A lone proline, set in a helix among tyrosines and acidic side chains, is the most distinctive residue of this site on the target, a DUF2185 domain-containing protein from a Xanthomonadales bacterium.

Target sequence: MSSKPFRLQPEQLRPIVVGYGGGIATDRIMKDGARIGYCYREHPDSAVDSGWRFFAGDESQAYVDDPTHLAYYDLNTIANYDPDIVTVIESGVGEAFERDASGQWVAIKD

The starting design, a 78-residue minibinder: RRRRRRRIKVEIFEFEDEDEALRFLREIVKFYRAKARRDDDYKFVFRADDDDDDGKSVVVAAYEEDDAYYVRIIFLYR

Backbone model:
Amino acid sequence: MSSKPFRLQPEQLRPIVVGYGGGIATDRIMKDGARIGYCYREHPDSAVDSGWRFFAGDESQAYVDDPTHLAYYDLNTIANYDPDIVTVIESGVGEAFERDASGQWVAIKD
Amino acid sequence: RRRRRRRIKVEIFEFEDEDEALRFLREIVKFYRAKARRDDDYKFVFRADDDDDDGKSVVVAAYEEDDAYYVRIIFLYR
């Protein structure tokens, strides 16, 4: 392995949240292996976009302001990396969540 | 209030032909006056300055999946 690859190969993905479209996740999650710690759902502008945006929670402002650290993934792909998003995936547009000390999602105002 | 949301838009265009996708990618890159190319396949990053748009950054990438070719554009607004 010559670079920092994704932790899961496409063949390893299981159906967890199928049919929900895709969302945005940072490389902190999808390449560095960090747990998702913050997320929100915004109004989608296209049919493929669920509106979900996922962050590890430890990203600096400068990290997030650089779009090369962001990529689009099917929500099922993101769920394979952190299955606990199933508990928030049905939430409405505009909702935001942080993971508390026990690892459970808590609705927040941001 | 520890965080500030970013508004993020994503658009994906599908092509049957790799050359068609790459031509589209080139036009997007030209339109936004992209200044950098990353080592990811055809991934370009640029920021529209304050005079051009709503202060957004754009990343565009071409990729291949399941015998089809795609160009993905992610718009990140401050």

Every structure and outcome here comes from prediction, and no affinity is measured. The binder's arginine-rich N-terminal loop lies along target Tyr38 and Tyr40, its first strand reaches target Ile24 and Tyr72, and its other strands cover the region around that proline, Pro67. Each step mutates the running best, initially the starting design.

## Step 1: V10A/I74A

Binder Val10 rests against target Asp49 and Tyr72, with a backbone hydrogen bond to Ser46. Binder Ile74 meets target Ile24 and Ala71. Predicted engagement with V10A/I74A is sharply reduced relative to the running best. No reliable pose emerges, perhaps because the alanines leave hollows in the nonpolar packing.

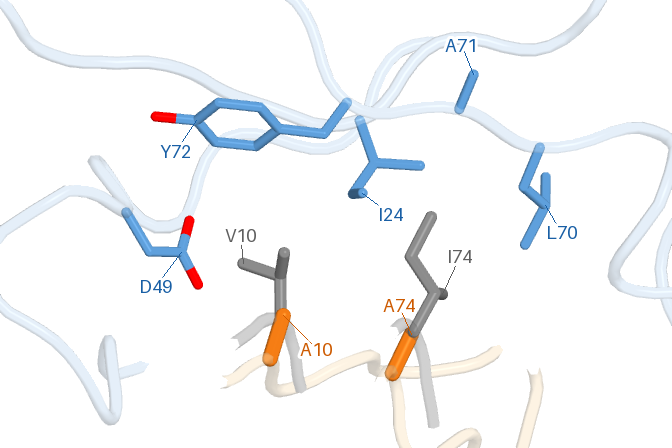
V10A/I74A on the earlier pose near target Ile24, Asp49, Ala71 and Tyr72, with old side chains gray, new ones orange and target residues blue. Dashes in these pictures mark polar contacts in a single prediction; the text counts only contacts that most of the models share.

## Step 2: R5A/K9A

Binder Arg5 touches target Tyr40, hydrogen-bonds to the Gly94 backbone and pairs with Asp110, while binder Lys9 pairs with target Asp45. Against the target, R5A/K9A makes for a far worse predicted binder. Its placement is uncertain. Losing salt bridges to an acidic surface is a plausible cause, though neither mutation is isolated.

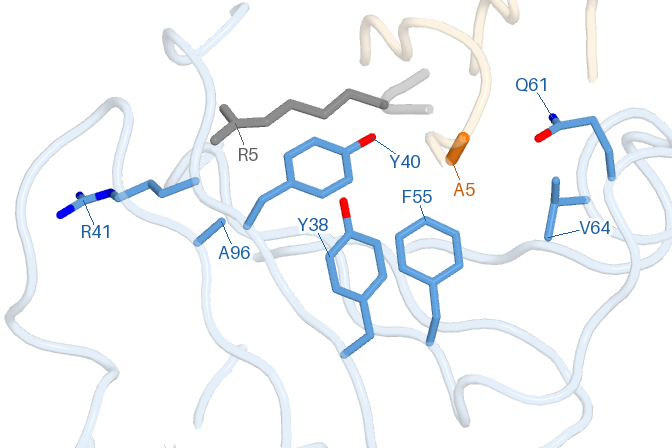
R5A near target Tyr38, Tyr40 and Phe55.

## Step 3: I8L

Binder Ile8 sits against target Ile24 and Arg53, making backbone hydrogen bonds to Glu42 and Arg53. The outcome of I8L is a large loss of predicted binding. The complex cannot be modelled with confidence. Leucine is the same size, so shape probably matters: isoleucine branches nearer the backbone, which suits a strand and packs differently.

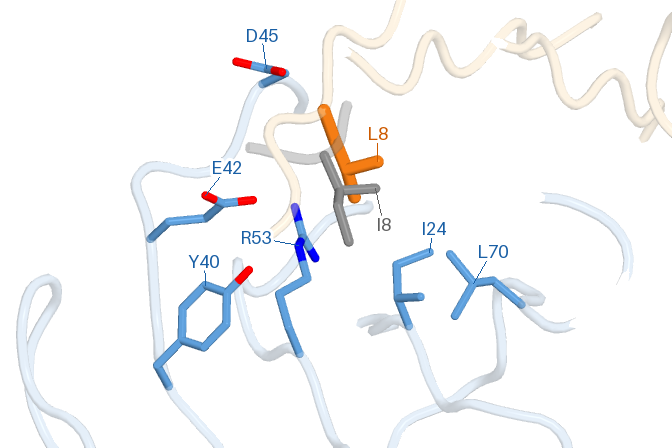
I8L among target Ile24, Glu42 and Arg53.

## Step 4: I8V/V45E

Binder Ile8, against target Ile24 and Arg53, loses a carbon, and binder Val45, against target Thr68, becomes acidic. Engineered into the running best, I8V/V45E greatly loosens predicted binding. There is no dependable pose. Valine may underfill its space, glutamate may be repelled by the acidic target, or both.

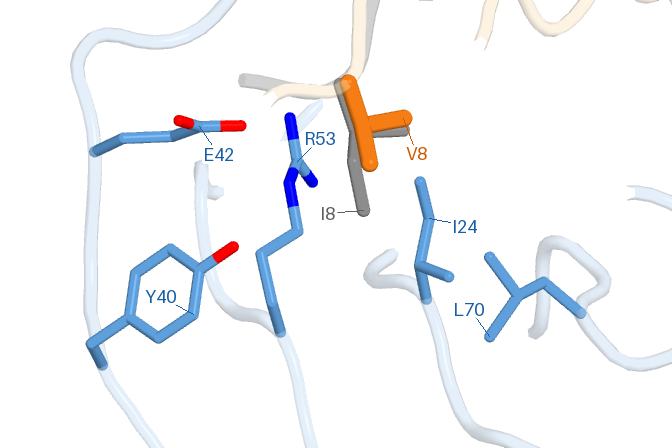
I8V near target Ile24, Arg53 and Leu70.

## Step 5: S57F

Binder Ser57, in the third strand, touches target Pro67. With S57F, computed engagement is reduced relative to the running best. Phenylalanine still meets the proline, but binder Lys43 loses its hydrogen bond to the target Thr68 backbone. The ring finds no new partner and may nudge the sheet out of place.

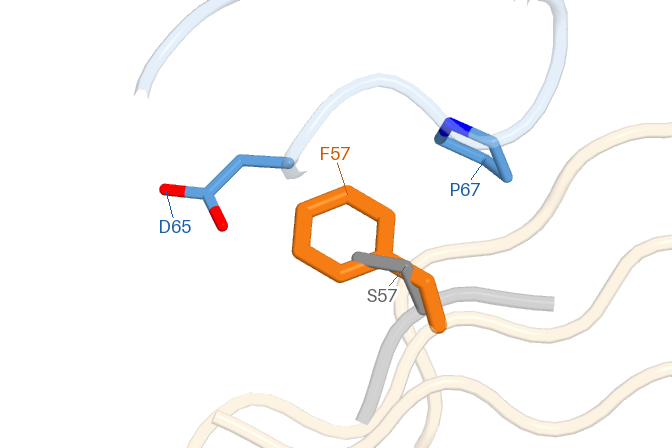
S57F beside target Asp65 and Pro67.

## Step 6: R7N/K9E

Binder Arg7 only grazes target Glu42, while binder Lys9 forms a salt bridge with target Asp45. R7N/K9E makes for a much poorer binder in the prediction. No convincing placement results. Glutamate facing aspartate would be repulsive, although the loss of the arginine could also contribute.

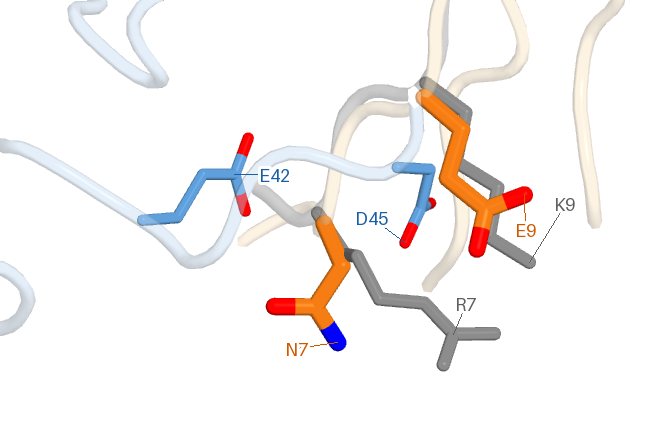
R7N/K9E laid onto the earlier pose, with target Glu42 and Asp45.

## Step 7: V10Q/V59Y

Binder Val10 lies against target Asp49 and Tyr72, and binder Val59 against target Pro67. The outcome of V10Q/V59Y is a steep drop in expected binding. The pose is unresolved. Both replacements are larger and more polar than valine, and either could disrupt close packing.

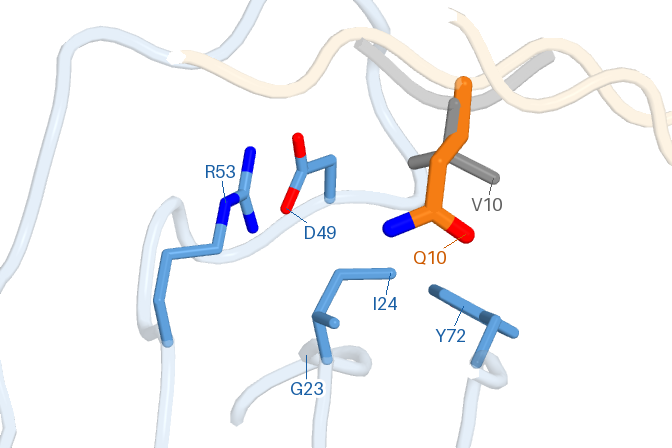
V10Q laid onto the earlier pose, near target Ile24, Asp49 and Tyr72.

## Step 8: R4L

Binder Arg4, in the N-terminal loop, has no lasting contact with the target. Engineered into the running best, R4L tightens predicted binding and is carried forward.

Leu4 nestles among target Tyr38, Phe55, Gly57, Glu59 and Val64, and the pose shifts. Binder Arg1, Arg2 and Arg3 now lean on target Tyr38, Asp110 and Gln61, respectively. The hydrogen bonds to target Gly94 and Thr68 disappear, and binder Ile74 leaves target Ile24. Burying leucine in a partly aromatic patch probably outweighs these losses.

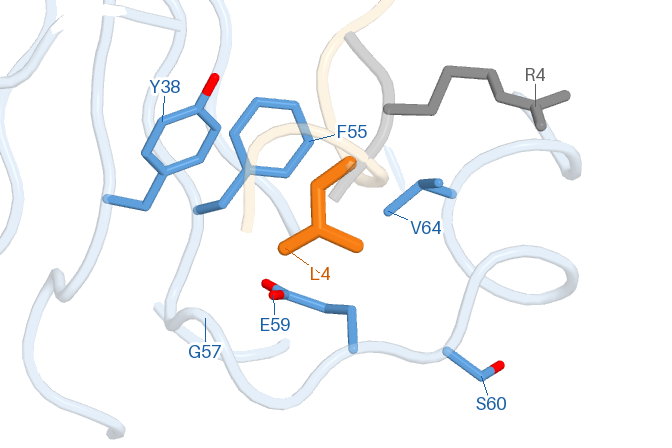
R4L with the old binder laid onto the new pose, among target Tyr38, Phe55 and Val64.

## Step 9: V59H

Binder Val59 covers target Pro67 from the third strand. With V59H, modelled engagement falls far below that of the running best. The binder has no trustworthy pose. As with the earlier tyrosine, a bulky, partly polar ring may fit poorly against the proline.

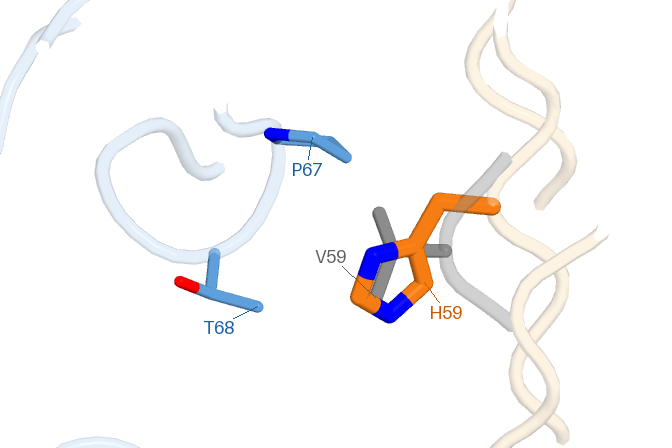
V59H beside target Pro67 and Thr68.

## Step 10: K9R

In the running best, binder Lys9 touches target Asp45 without a salt bridge. Against the target, K9R makes for an essentially unchanged predicted binder and is not kept. Arginine retains the contact and forms a salt bridge, which may be worth little where water competes for the charges.

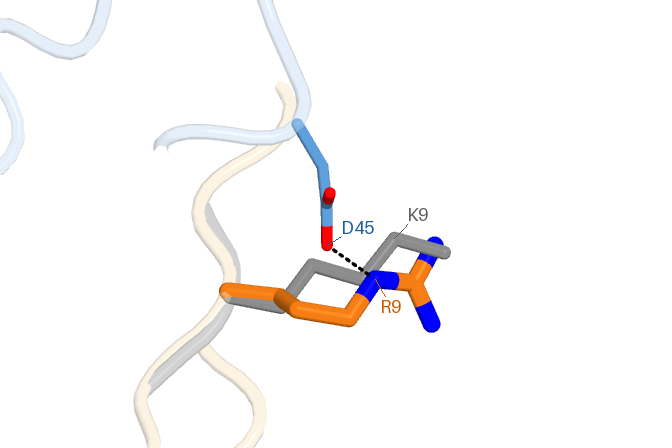
K9R beside target Asp45.

## Step 11: R1S/A61R

Binder Arg1 leans on target Tyr38, while binder Ala61, in the third strand, has no consistent target partner. The outcome of R1S/A61R is a gain in predicted binding, and both mutations join the running best.

Ser1 makes backbone hydrogen bonds to target Tyr38 and Glu98, and binder Arg3 gains bonds to the target backbone at Gly57 and Glu59. Arg61 finds no stable contact. A better-seated loop is a likely explanation, but the mutations are not tested separately.

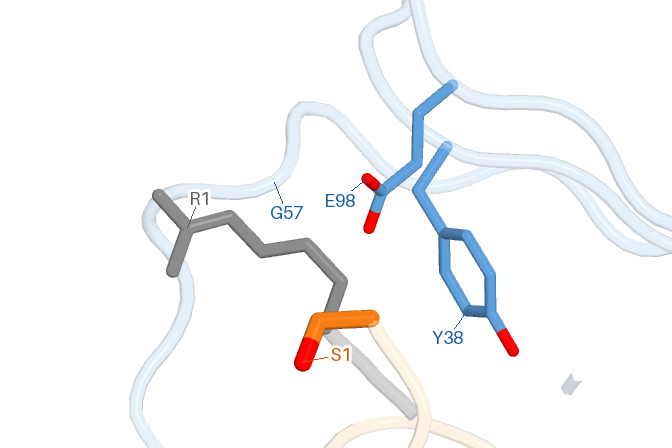
R1S near target Tyr38, Gly57 and Glu98.

## Step 12: I12L/V59A

Binder Ile12 contacts target Val48 and Tyr72, and binder Val59 contacts target Pro67. Built into the running best, I12L/V59A roughly preserves computed binding and is not adopted. Leu12 only brushes its partners, while Ala59 still reaches the proline. Binder Arg72 gains target Ala71, and binder Val10 loses a contact with target Ile24. Both mutated positions appear to tolerate lighter packing.

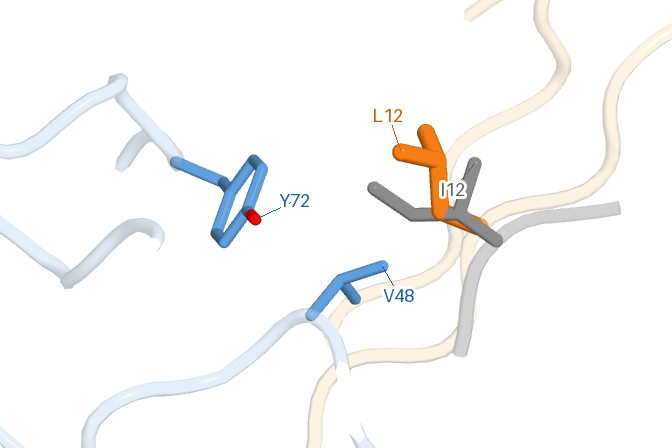
I12L beside target Val48 and Tyr72.

## Step 13: R6K/I74Y

Binder Arg6 pairs with target Asp65, touches Val64 and makes a backbone hydrogen bond to Tyr40. Binder Ile74 meets target Ala71. The effect of R6K/I74Y is a severe reduction in predicted engagement. No clear pose is found. Lysine may lack the reach of arginine, or tyrosine may crowd the interface.

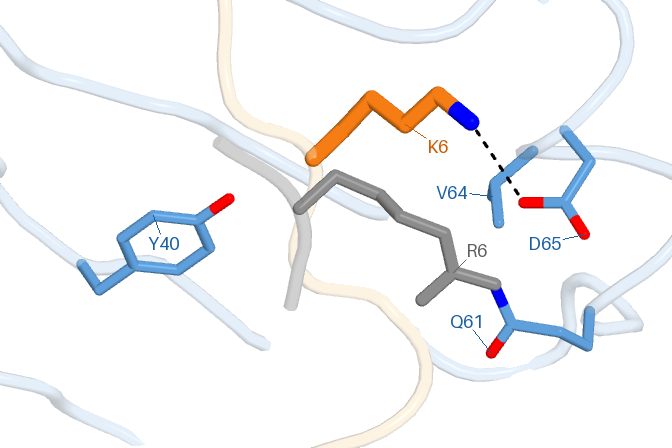
R6K near target Tyr40, Val64 and Asp65.

## Step 14: I74L/L76F

In the binder's fourth strand, Ile74 touches target Ala71, and Leu76 touches target Asp65, Pro67 and Leu70. I74L/L76F makes for a worse predicted binder.

Leu74 switches to target Ile24, and Phe76 loses Asp65. Binder Arg6 gains contacts with target Val64 and Asp65, but binder Ser1 loses its backbone bonds and Arg3 its bond to target Glu59. Altered sheet packing may pull the loop from its seat.

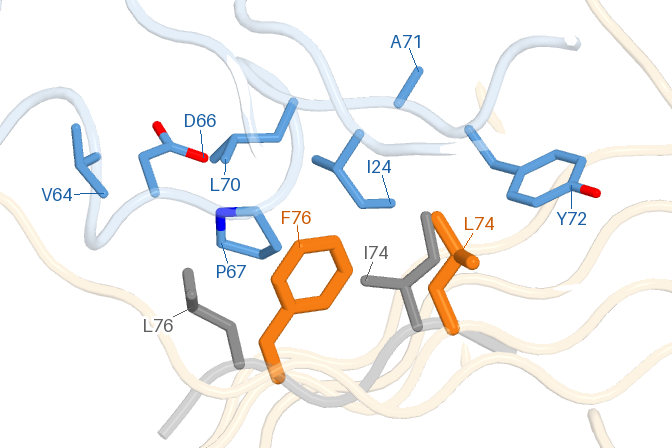
I74L/L76F among target Ile24, Pro67, Leu70 and Ala71.

## Step 15: L4N

Binder Leu4 fills the patch around target Tyr38, Phe55 and Val64. The outcome of L4N is a large loss of modelled binding. Asparagine holds no persistent contact, and the bonds from binder Ser1 to target Tyr38 and Glu98 go too, as does that from binder Arg3 to target Glu59. This single mutation suggests that leucine anchors the surrounding loop.

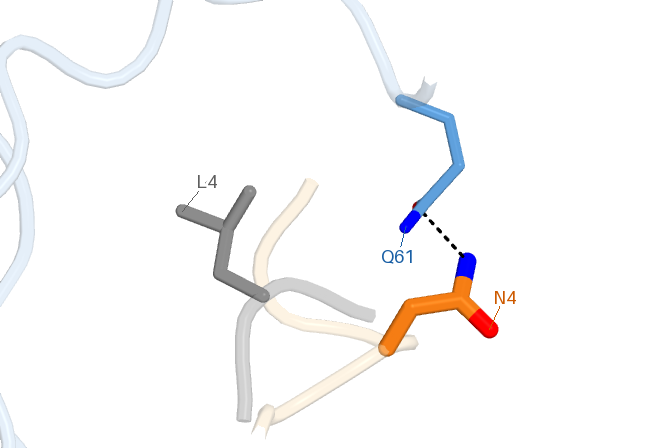
L4N with the old binder laid onto the new pose, near target Gln61.

## Step 16: S1A/I8V

Binder Ser1 makes backbone bonds to target Tyr38 and Glu98, and binder Ile8 presses on target Ile24 and Arg53. Introduced into the running best, S1A/I8V drastically weakens predicted binding. The pose becomes unreliable. Alanine could in principle keep backbone bonds, and I8V also features in step 4, so suspicion falls on valine without proof.

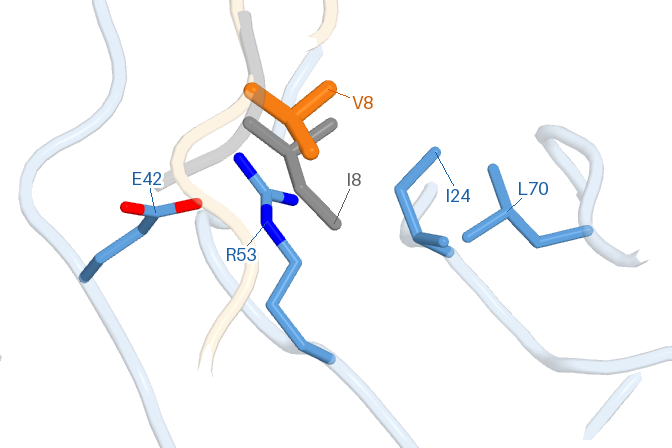
I8V among target Ile24, Glu42, Arg53 and Leu70.

## Step 17: L4Q/R5Q

Binder Leu4 occupies the patch at target Tyr38 and Phe55, while binder Arg5 lies on target Tyr40 and pairs with Asp110. Expected engagement with L4Q/R5Q is far lower than for the running best. The binder cannot be placed confidently. Glutamine is neither hydrophobic nor charged, so it probably substitutes poorly at one or both positions.

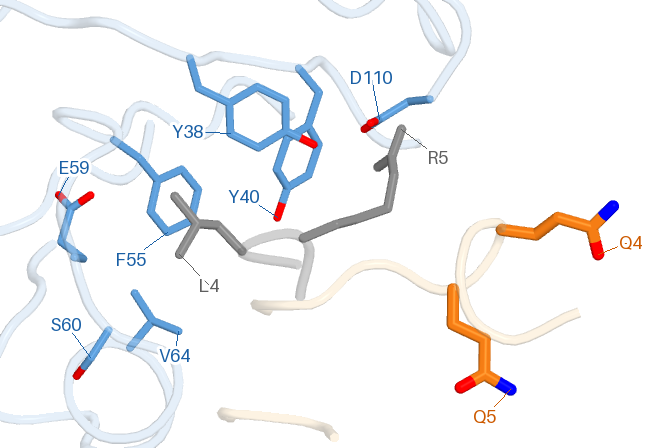
L4Q/R5Q laid onto the earlier pose, near target Tyr38, Tyr40, Phe55 and Asp110.

## Step 18: K43M/Y63V

Neither binder Lys43, in the second strand, nor Tyr63, in the third, keeps a regular target contact in the running best. Against the target, K43M/Y63V makes for a better predicted binder, and both mutations are kept.

Met43 settles on target Thr68, while Val63 stays out of the interface. Binder Arg61 now hydrogen-bonds to the target backbone at Thr68 and Leu70, and binder Ile74 regains target Ile24, although binder Val10 loses its backbone bond to target Ser46. The sheet may sit more snugly, through either mutation or both.

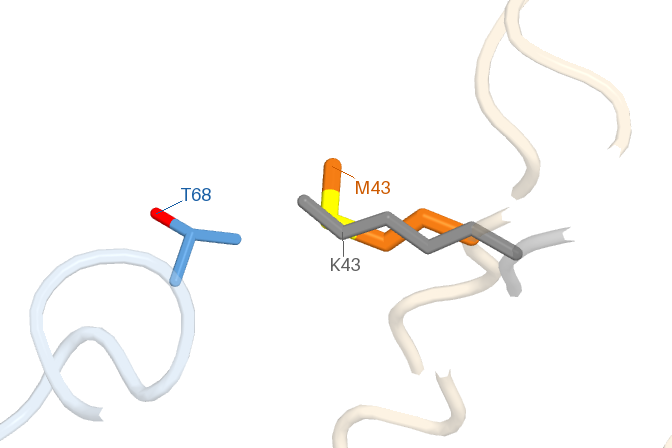
K43M beside target Thr68.

## The final design and what the target wants

The overall best carries R1S/R4L/K43M/A61R/Y63V. It is predicted to bind far better than the starting design, with a confidently modelled interface.

Final sequence: SRRLRRRIKVEIFEFEDEDEALRFLREIVKFYRAKARRDDDYMFVFRADDDDDDGKSVVVRAVEEDDAYYVRIIFLYR

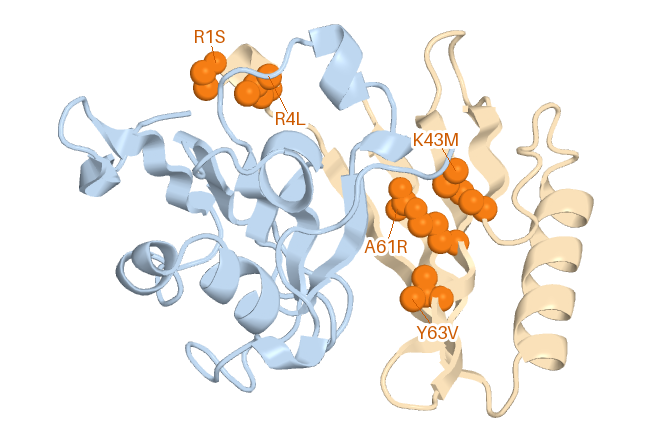
The whole final complex, with the target pale blue, the binder pale orange and side chains that differ from the start as orange spheres.

The predictions favor a hydrophobic anchor at binder position 4, where leucine covers target Tyr38, Phe55 and Val64 and outperforms arginine and asparagine. Around it they favor a polar loop: Ser1 and Arg3 for hydrogen bonds, with Arg5 and Arg6 facing target Asp110 and Asp65.

In the binder's sheet, they favor isoleucine at position 8, against target Ile24 and Arg53, supported by aliphatic Val10, Ile74 and Leu76. Small side chains at binder positions 57 and 59 suit target Pro67, while binder Met43, Val45 and Arg61 suit the surface around target Thr68. Binder position 9 accepts lysine or arginine, and position 12 appears to accept isoleucine or leucine. The evidence is firmest at positions 4, 8, 57 and 59, where single mutations change the outcome.

The predictions argue against polar residues at binder position 4, rings at 57 or 59, and even a conservative swap at 8. Less certainly, because the mutations come in pairs, they also disfavor resizing positions 10 and 74, removing the charge at 5, and presenting new acidic side chains to this already acidic target.